# A minibinder against the Ecp2 domain protein of Zasmidium cellare

A phenylalanine in a loop marks this site on the Ecp2 effector protein domain-containing protein of Zasmidium cellare ATCC 36951. The rest of the site is mostly loop as well, with a tyrosine, several small or polar residues, and a lysine from a helix.

Target sequence: MQTFVTILSLLLLFSTTGFAHPAPNALASPDDVPLERRDNVRCYHGGYATTRAKLTKAIDDFCDKVHSDGGLRKNKAVEKSFSLGNSAETIISVKPKQCSAIDKDLQCKITLRQAVDECNTDSANFKQGGTVDTGCAKWRVDPNL

Starting binder, 87 residues: PPARPAPPYTAEERRRLRRYLELLRERRAQGLNPFANQTEEQRAGRALAAQFLARMKASPPFTNAVMNALSPDDREIFVMAIDSLSQ

Here is the predicted structure of the unmutated complex.
């Protein structure tokens, strides 16, 4: 008598609870959250967080420096650190892959902003960074203490 | 120093941090300087935030525990509180 109603209630609760819980498919493990929802973006979790404003300033300085140095070279990674205050810093890097040239101004700033703007999407003032894997390079923004 | 595991901080420390962050949000909403350091409650809250920062600097797993435990309402003001400690 109650068995069918109990099963339907549990299924509705699972469906509702899963839908009401954090992240789509709350029943999936954290490792099963698809990176495809953020294109080629992989977000950091649990690490140090800072503001979008501080990270975008660092991104612009990084990309401007890459430009002034003549752009990226194939197979030559670039990594720099930028102060965030309190002995905190953000690491910004790009590791070229198959491409021989990368447009530093248009692609560099836009791509690195994906690692900020497509992660921690519930706040502009709590950004943990991430990586972006394009066909030409792997890009990284990583605020640290 | 104690071992560097990623243990949760105590329930009491968590409660005190939440109260401090709520105080900061209320003062900000009132247009006041949220980081004024004039009362014992404000000084104690700032000292607690500094203790959290020091432990976070010493332990990436502790940093992860703190950041993962922040409610959505606490996230922005926590970052601002940490930034205020450099002043």
């Amino acid at each position: 008598m109650q068995t069918f109603v109990t099963i339907l209630s549990l299924l509705l609760l699972f469906s509702t609870t899963g839908f009401a819980h954090p992240a789509p498919n709350a029943l999936a493990s954290p490792d099963d959250v698809p990176l495809e929802r953020r294109d080629n973006v992989r977000c950091y979790h649990g690490g140090y967080a800072t503001t979008r404003a501080k990270l975008t300033k660092a991104i612009d300085d990084f990309c401007d420096k890459v430009h002034s140095d003549g752009g990226l070279r194939k197979n030559k990674a670039v990594e720099k650190s930028f102060s965030l205050g309190n002995s905190a810093e953000t690491i910004i890097s790009v590791k070229p892959k198959q491409c021989s040239a990368i447009d530093k101004d248009l692609q560099c700033k836009i791509t690195l902003r994906q690692a900020v703007d497509e992660c921690n999407t519930d706040s502009a003032n709590f950004k943990q960074g991430g990586t972006v894997d394009t066909g030409c390079a792997k890009w990284r923004v990583d605020p640290n203490l | 120093p104690p071992a560097r595991p990623a243990p949760p901080y105590t329930a009491e420390e968590r409660r005190r941090l939440r109260r401090y962050l709520e105080l900061l949000r209320e003062r900000r909403a009132q247009g006041l300087n949220p980081f004024a350091n004039q009362t014992e409650e404000q000084r104690a809250g700032r000292a607690l935030a500094a203790q959290f920062l020091a432990r976070m600097k010493a332990s990436p797993p502790f940093t992860n525990a703190v950041m993962n435990a922040l409610s959505p309402d606490d996230r922005e003001i926590f970052v601002m509180a940490i930034d205020s400690l450099s002043q």

Every structure and every verdict on binding here came from prediction, not measurement.

In the starting model, binder helix 2 lay against target Y48, N86 and L145. Helix 3 followed the target's G46 to A49 stretch, and helix 4 reached from K54 to N125 and F126. All mutations were in the binder. Each step was built on and compared with the baseline, the best design up to that point.

## Step 1: M to I at position 67, E to G at position 76

Computed binding went down sharply, and the variant could not be placed reliably. Binder M67 had rested against target G46 to A49 and F126, while E76 had hydrogen-bonded to N125. Isoleucine has less reach, and glycine lacks a side chain and destabilizes helices, so either could have been responsible.

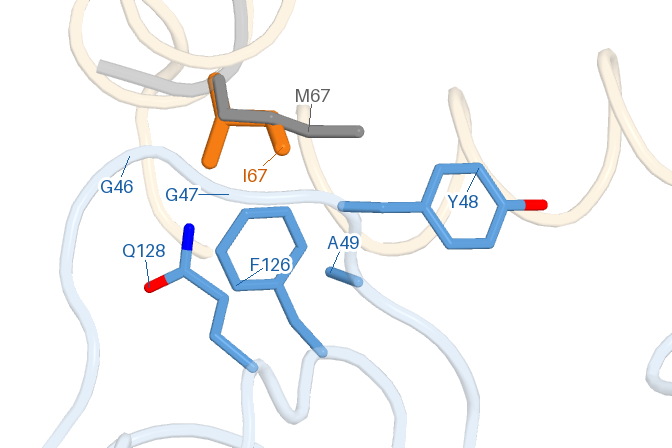
M to I at position 67 near target Y48 and F126, with the old side chain gray, the new one orange and target residues blue. Dashes in these pictures mark polar contacts in a single prediction; the description keeps to bonds found in a majority of the models.

## Step 2: N to Q at position 64

This mutation was predicted to weaken binding greatly. Binder N64 had hydrogen-bonded to the backbone of target G46 and G47. Glutamine keeps the amide but adds a carbon, perhaps too much for such a close approach, though no dependable complex emerged to show this.

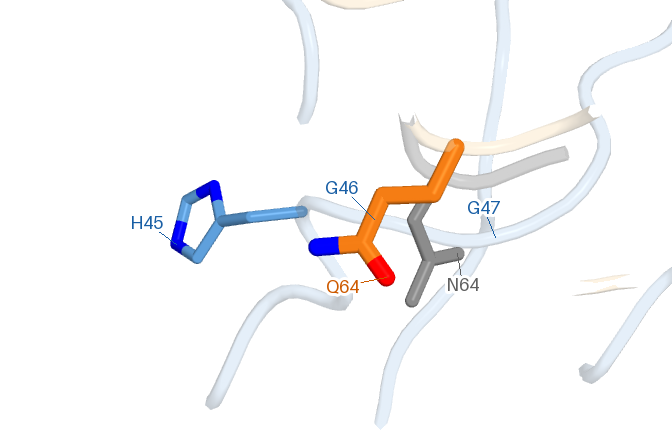
N to Q at position 64, beside target G46 and G47.

## Step 3: E to A at position 76, V to E at position 79

The pair scored far below the baseline, with no settled binding mode. Alanine could not replace the side-chain hydrogen bond from binder E76 to target N125. Glutamate put a charge where V79 had nestled against target A49, T50 and F126. Both were plausible costs.

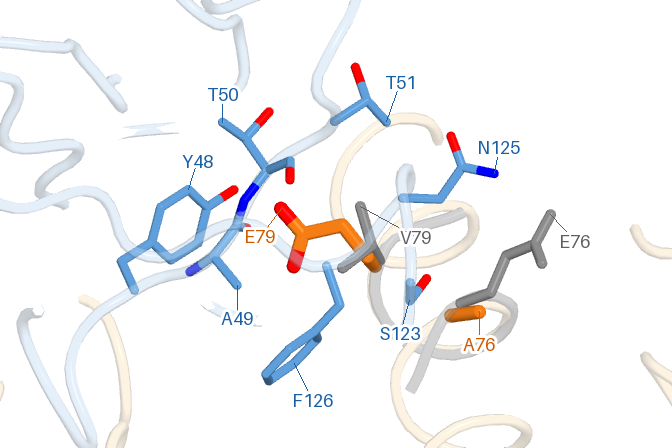
V to E at position 79 and E to A at position 76, near target A49, N125 and F126.

## Step 4: M to V at position 67, L to Q at position 85

Predicted binding was much weaker, and the binder's placement became uncertain. Valine may have been too short to span target Y48 and F126 as M67 had. Binder L85 had only grazed target N86, but its mutation could also have contributed.

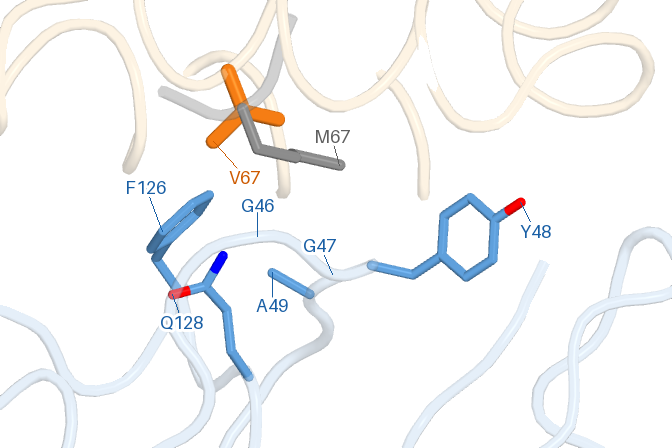
M to V at position 67, near target Y48 and F126.

## Step 5: M to L at position 56, D to S at position 83

The result was a far poorer predicted binder without a trustworthy pose. Binder M56 had leaned on target Y48 and L145, and D83 had formed a salt bridge with K54. Leucine kept the hydrophobic character in a different shape, while serine removed the charge. Their effects could not be separated.

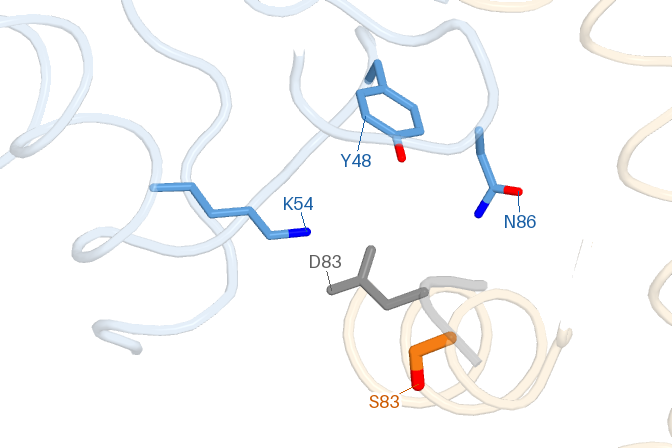
D to S at position 83, near target K54.

## Step 6: Q to I at position 51, N to Q at position 64

Computed binding went down, and the complex was again unresolved. Binder Q51 had made no lasting contact with the target. Isoleucine there did not rescue glutamine at 64, and the contacts did not explain why the drop was smaller than in step 2.

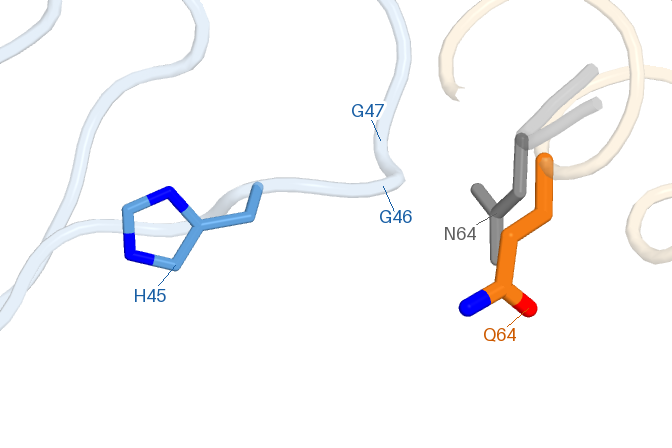
N to Q at position 64, with target H45, G46 and G47.

## Step 7: E to D at position 76, D to E at position 83

This exchange of acids scored below the baseline. Binder D76 kept the hydrogen bond to target N125. E83 kept the salt bridge, pressed against K54 and added a hydrogen bond to T50, while binder T63 gained contact with G47. The contacts did not explain the decline, so extra interactions were no guarantee of a better prediction.

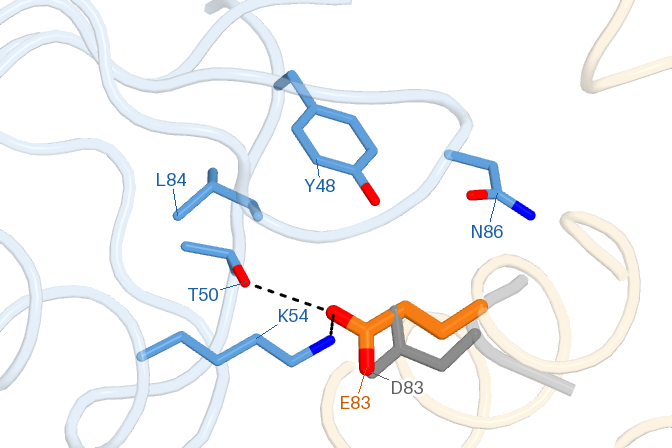
D to E at position 83, near target T50 and K54.

## Step 8: L to I at position 85

Predicted binding was weaker, with no convincing docked structure. Binder L85 had only brushed target N86, so lost contact explained little. Isoleucine branches close to the backbone and may have suited helix 4 less well.

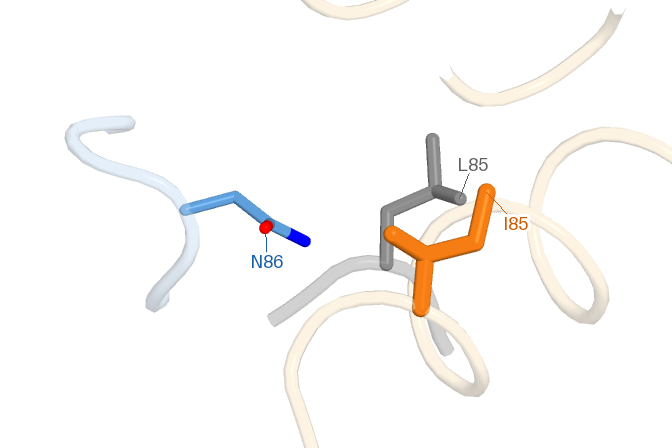
L to I at position 85, beside target N86.

## Step 9: N to Q at position 64, D to Y at position 83

Together these were predicted to weaken binding severely, leaving the pose in doubt. Tyrosine put a bulky neutral ring in place of the acid paired with target K54. Glutamine at 64 had already caused a large drop alone, so the tyrosine's share was unknown.

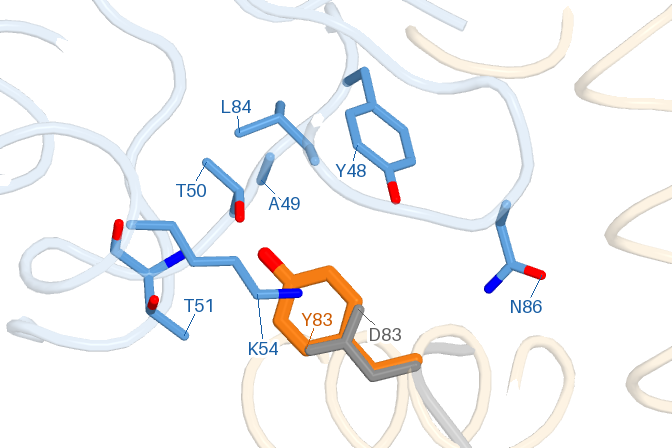
D to Y at position 83, near target T50, K54 and N86.

## Step 10: E to A at position 76, D to E at position 83

Computed binding fell steeply, and no reliable arrangement was found. Step 7 had also carried E83, but with aspartate at 76, and had stayed docked. The comparison suggested that binder position 76 needed a polar group for target N125.

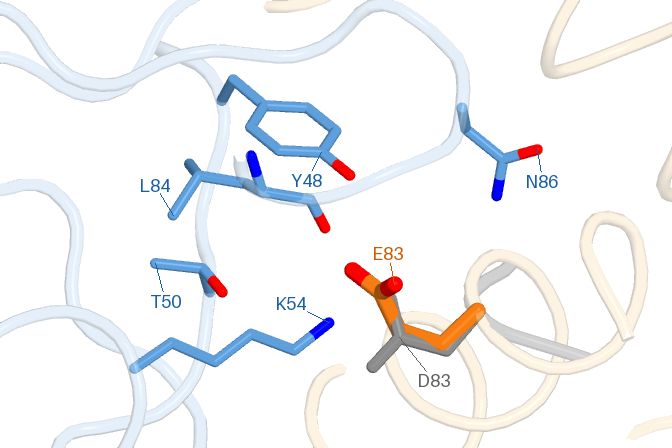
D to E at position 83, with target T50, K54 and N86.

## Step 11: M to L at position 80

Leucine made a better predicted binder, which became the baseline. Binder M80 had no consistent target contact, whereas L80 settled against target N125. The compact, less flexible side chain probably helped seat helix 4 on that loop.

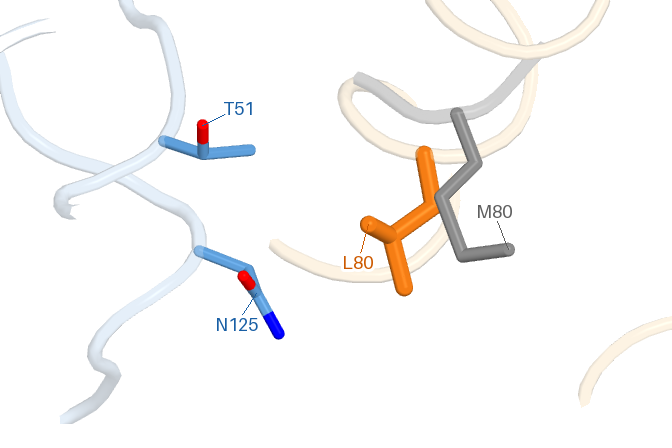
M to L at position 80, near target T51 and N125.

## Step 12: V to I at position 79

The variant scored below the new baseline. Like binder V79, I79 touched target A49, T50 and F126, but it lost N125. Binder M67 also lost A49, although K57 regained a hydrogen bond to the N86 backbone that it had made at the start. The extra carbon may have disturbed a snug fit.

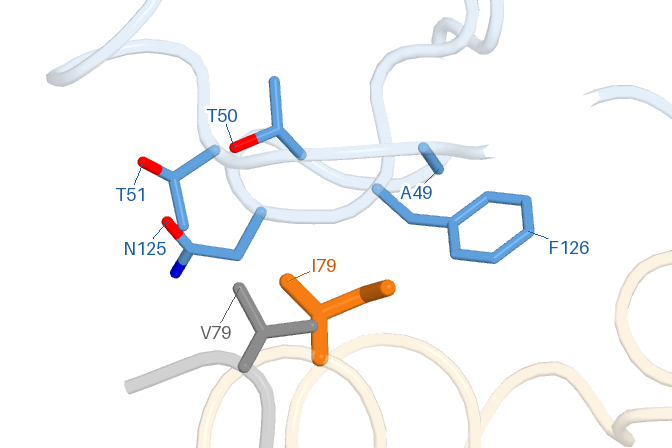
V to I at position 79, among target A49, T50, N125 and F126.

## Step 13: N to P at position 64, I to Q at position 82

Predicted binding was far weaker, and the model could not position the binder with confidence. In this baseline, binder N64 only skimmed target G46 and G47, and I82 bonded to N86 through its backbone. Proline could have distorted helix 3, and glutamine could have upset hydrophobic packing around helix 4.

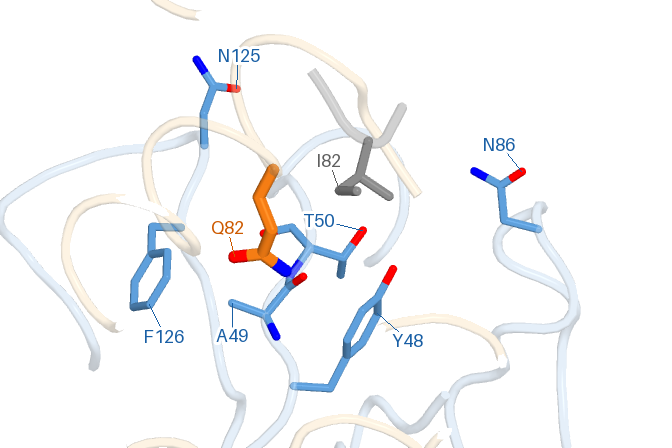
I to Q at position 82, near target Y48, N86 and F126.

## Step 14: K to H at position 57, E to D at position 76

Computed binding went up, and both mutations were carried forward. Binder K57 had lain against target N86 and L145. H57 kept L145, reached S87 and hydrogen-bonded to the N86 backbone. D76 retained the bonds that E76 had made to target S123 and N125 and added one to the N125 backbone. Shorter polar side chains may have fitted these backbone groups better, but neither mutation was tried alone.

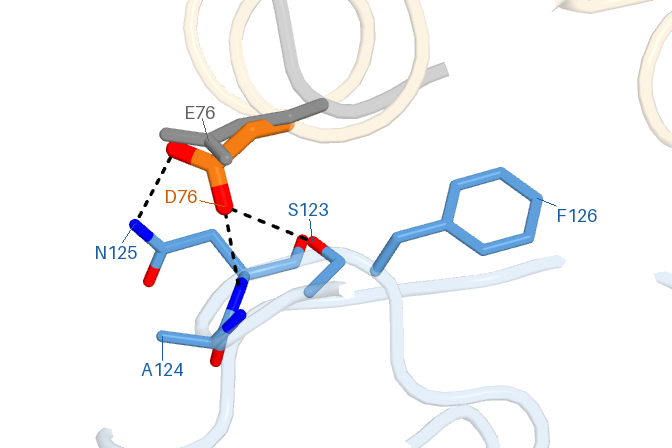
E to D at position 76, beside target S123 to F126.

## Step 15: M to F at position 67

Phenylalanine scored far below the baseline, and its complex was too uncertain to interpret. Binder M67 had fitted against target Y48, A49 and F126. An aromatic ring is a reasonable partner for these, but may have been hard to accommodate among the binder's existing side chains.

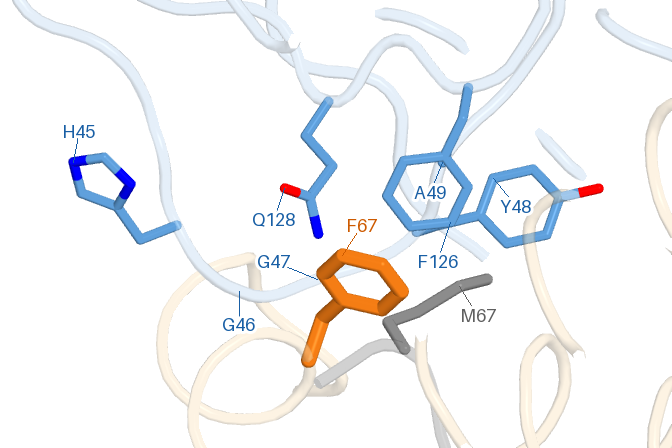
M to F at position 67, near target Y48, A49 and F126.

## Step 16: D to N at position 83

The amide was predicted to weaken binding greatly and yielded no credible pose. Asparagine is about the size of aspartate but neutral, so this mutation pointed to the salt bridge with target K54 as an important anchor.

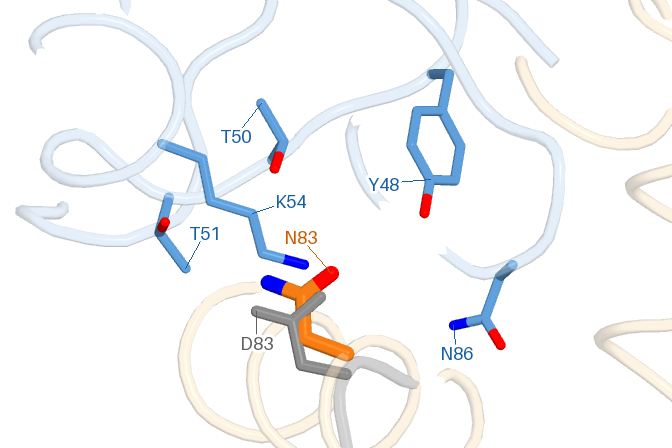
D to N at position 83, near target T50 and K54.

## Step 17: M to Y at position 67, V to Y at position 79

The double tyrosine was a much poorer predicted binder, with no clear docking. Binder M67 and V79 had both touched target A49 and F126. Two large rings probably crowded that shared space, especially as even isoleucine had been unfavorable at 79.

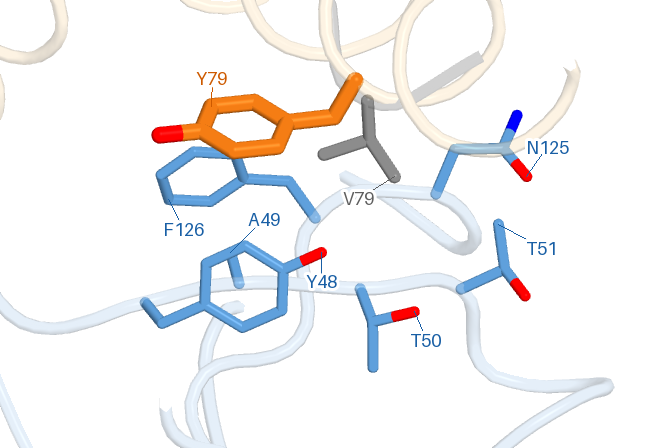
V to Y at position 79, near target A49, T50 and F126.

## Step 18: L to F at position 53, D to L at position 83

Computed binding went down heavily, and the interface was left undefined. Phenylalanine added bulk where binder L53 had met target N86, and leucine left target K54 without its acid. Given step 16, the lost charge might have been enough.

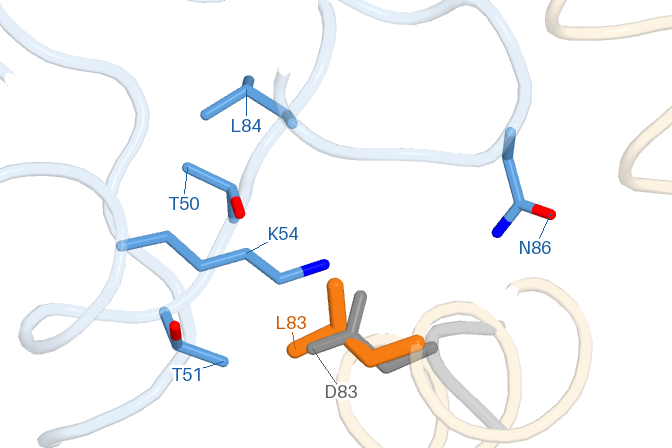
D to L at position 83, near target K54 and N86.

## Step 19: M to F at position 67, N to S at position 68

Predicted binding was stronger, and the pair was kept. Binder F67 met target Y48, A49 and F126, as methionine had. N68 had lightly touched target H45 and G46, while S68 made no persistent contact. Binder D83 gained packing against K54, and T63 lost Y48.

The same phenylalanine had scored far below this baseline in step 15, so serine changed the result. The smaller neighbor may have let helix 3 adjust to the ring, though the contacts did not establish this, and serine was never tried alone.

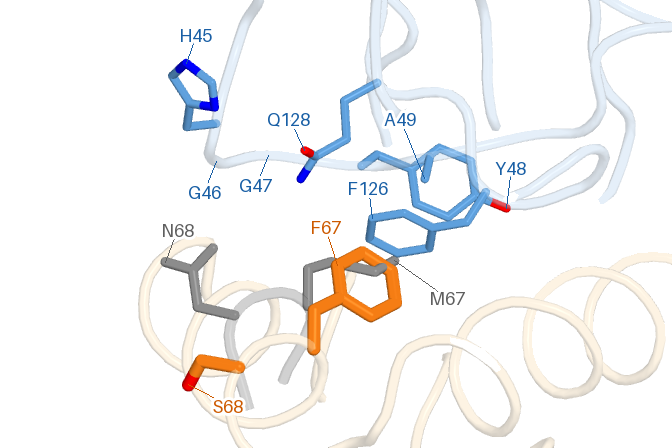
M to F at position 67 and N to S at position 68, near target H45 to A49 and F126.

## The resulting design

The design from step 19 was the best overall, scoring far above the start with a confidently predicted interface. It carried H57, F67, S68, D76 and L80.

Final binder: PPARPAPPYTAEERRRLRRYLELLRERRAQGLNPFANQTEEQRAGRALAAQFLARMHASPPFTNAVFSALSPDDRDIFVLAIDSLSQ

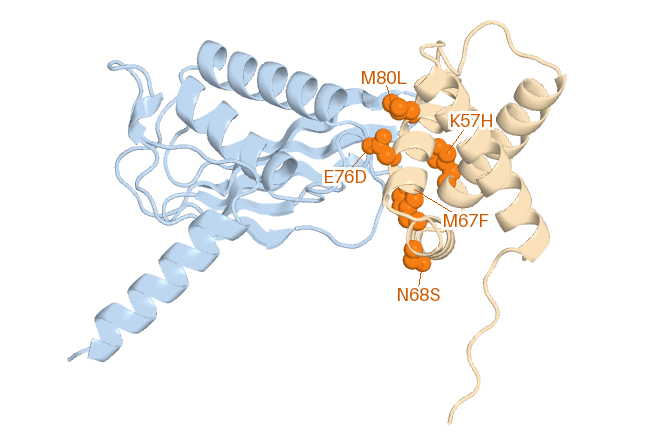
The whole final complex, with the target pale blue, the binder pale orange and the side chains that differ from the start as orange spheres.

## What the target wants from a binder

The predictions favored a closely fitted hydrophobic center against target Y48, A49 and F126. At binder position 67 this meant methionine, or phenylalanine when paired with serine at 68. Valine was preferred at 79, and leucine at 80 beside target N125. Binder M56 covered target Y48 and L145, while L53 met N86 and R75 met F126.

Around that center, they favored short polar side chains: aspartate at 83 for target K54, asparagine at 64 for the G47 backbone, and aspartate at 76 for S123 to N125 together with histidine at 57 for the N86 backbone. The backbone of binder I82 and S86 also bonded to target N86.

The clearest things to avoid, by these predictions, were removing the charge at 83, lengthening 64, enlarging 79, isoleucine at 85, and phenylalanine at 67 beside asparagine at 68. Nonpolar replacements at 76 and isoleucine, valine or tyrosine at 67 also fared poorly, but were seen only alongside other mutations.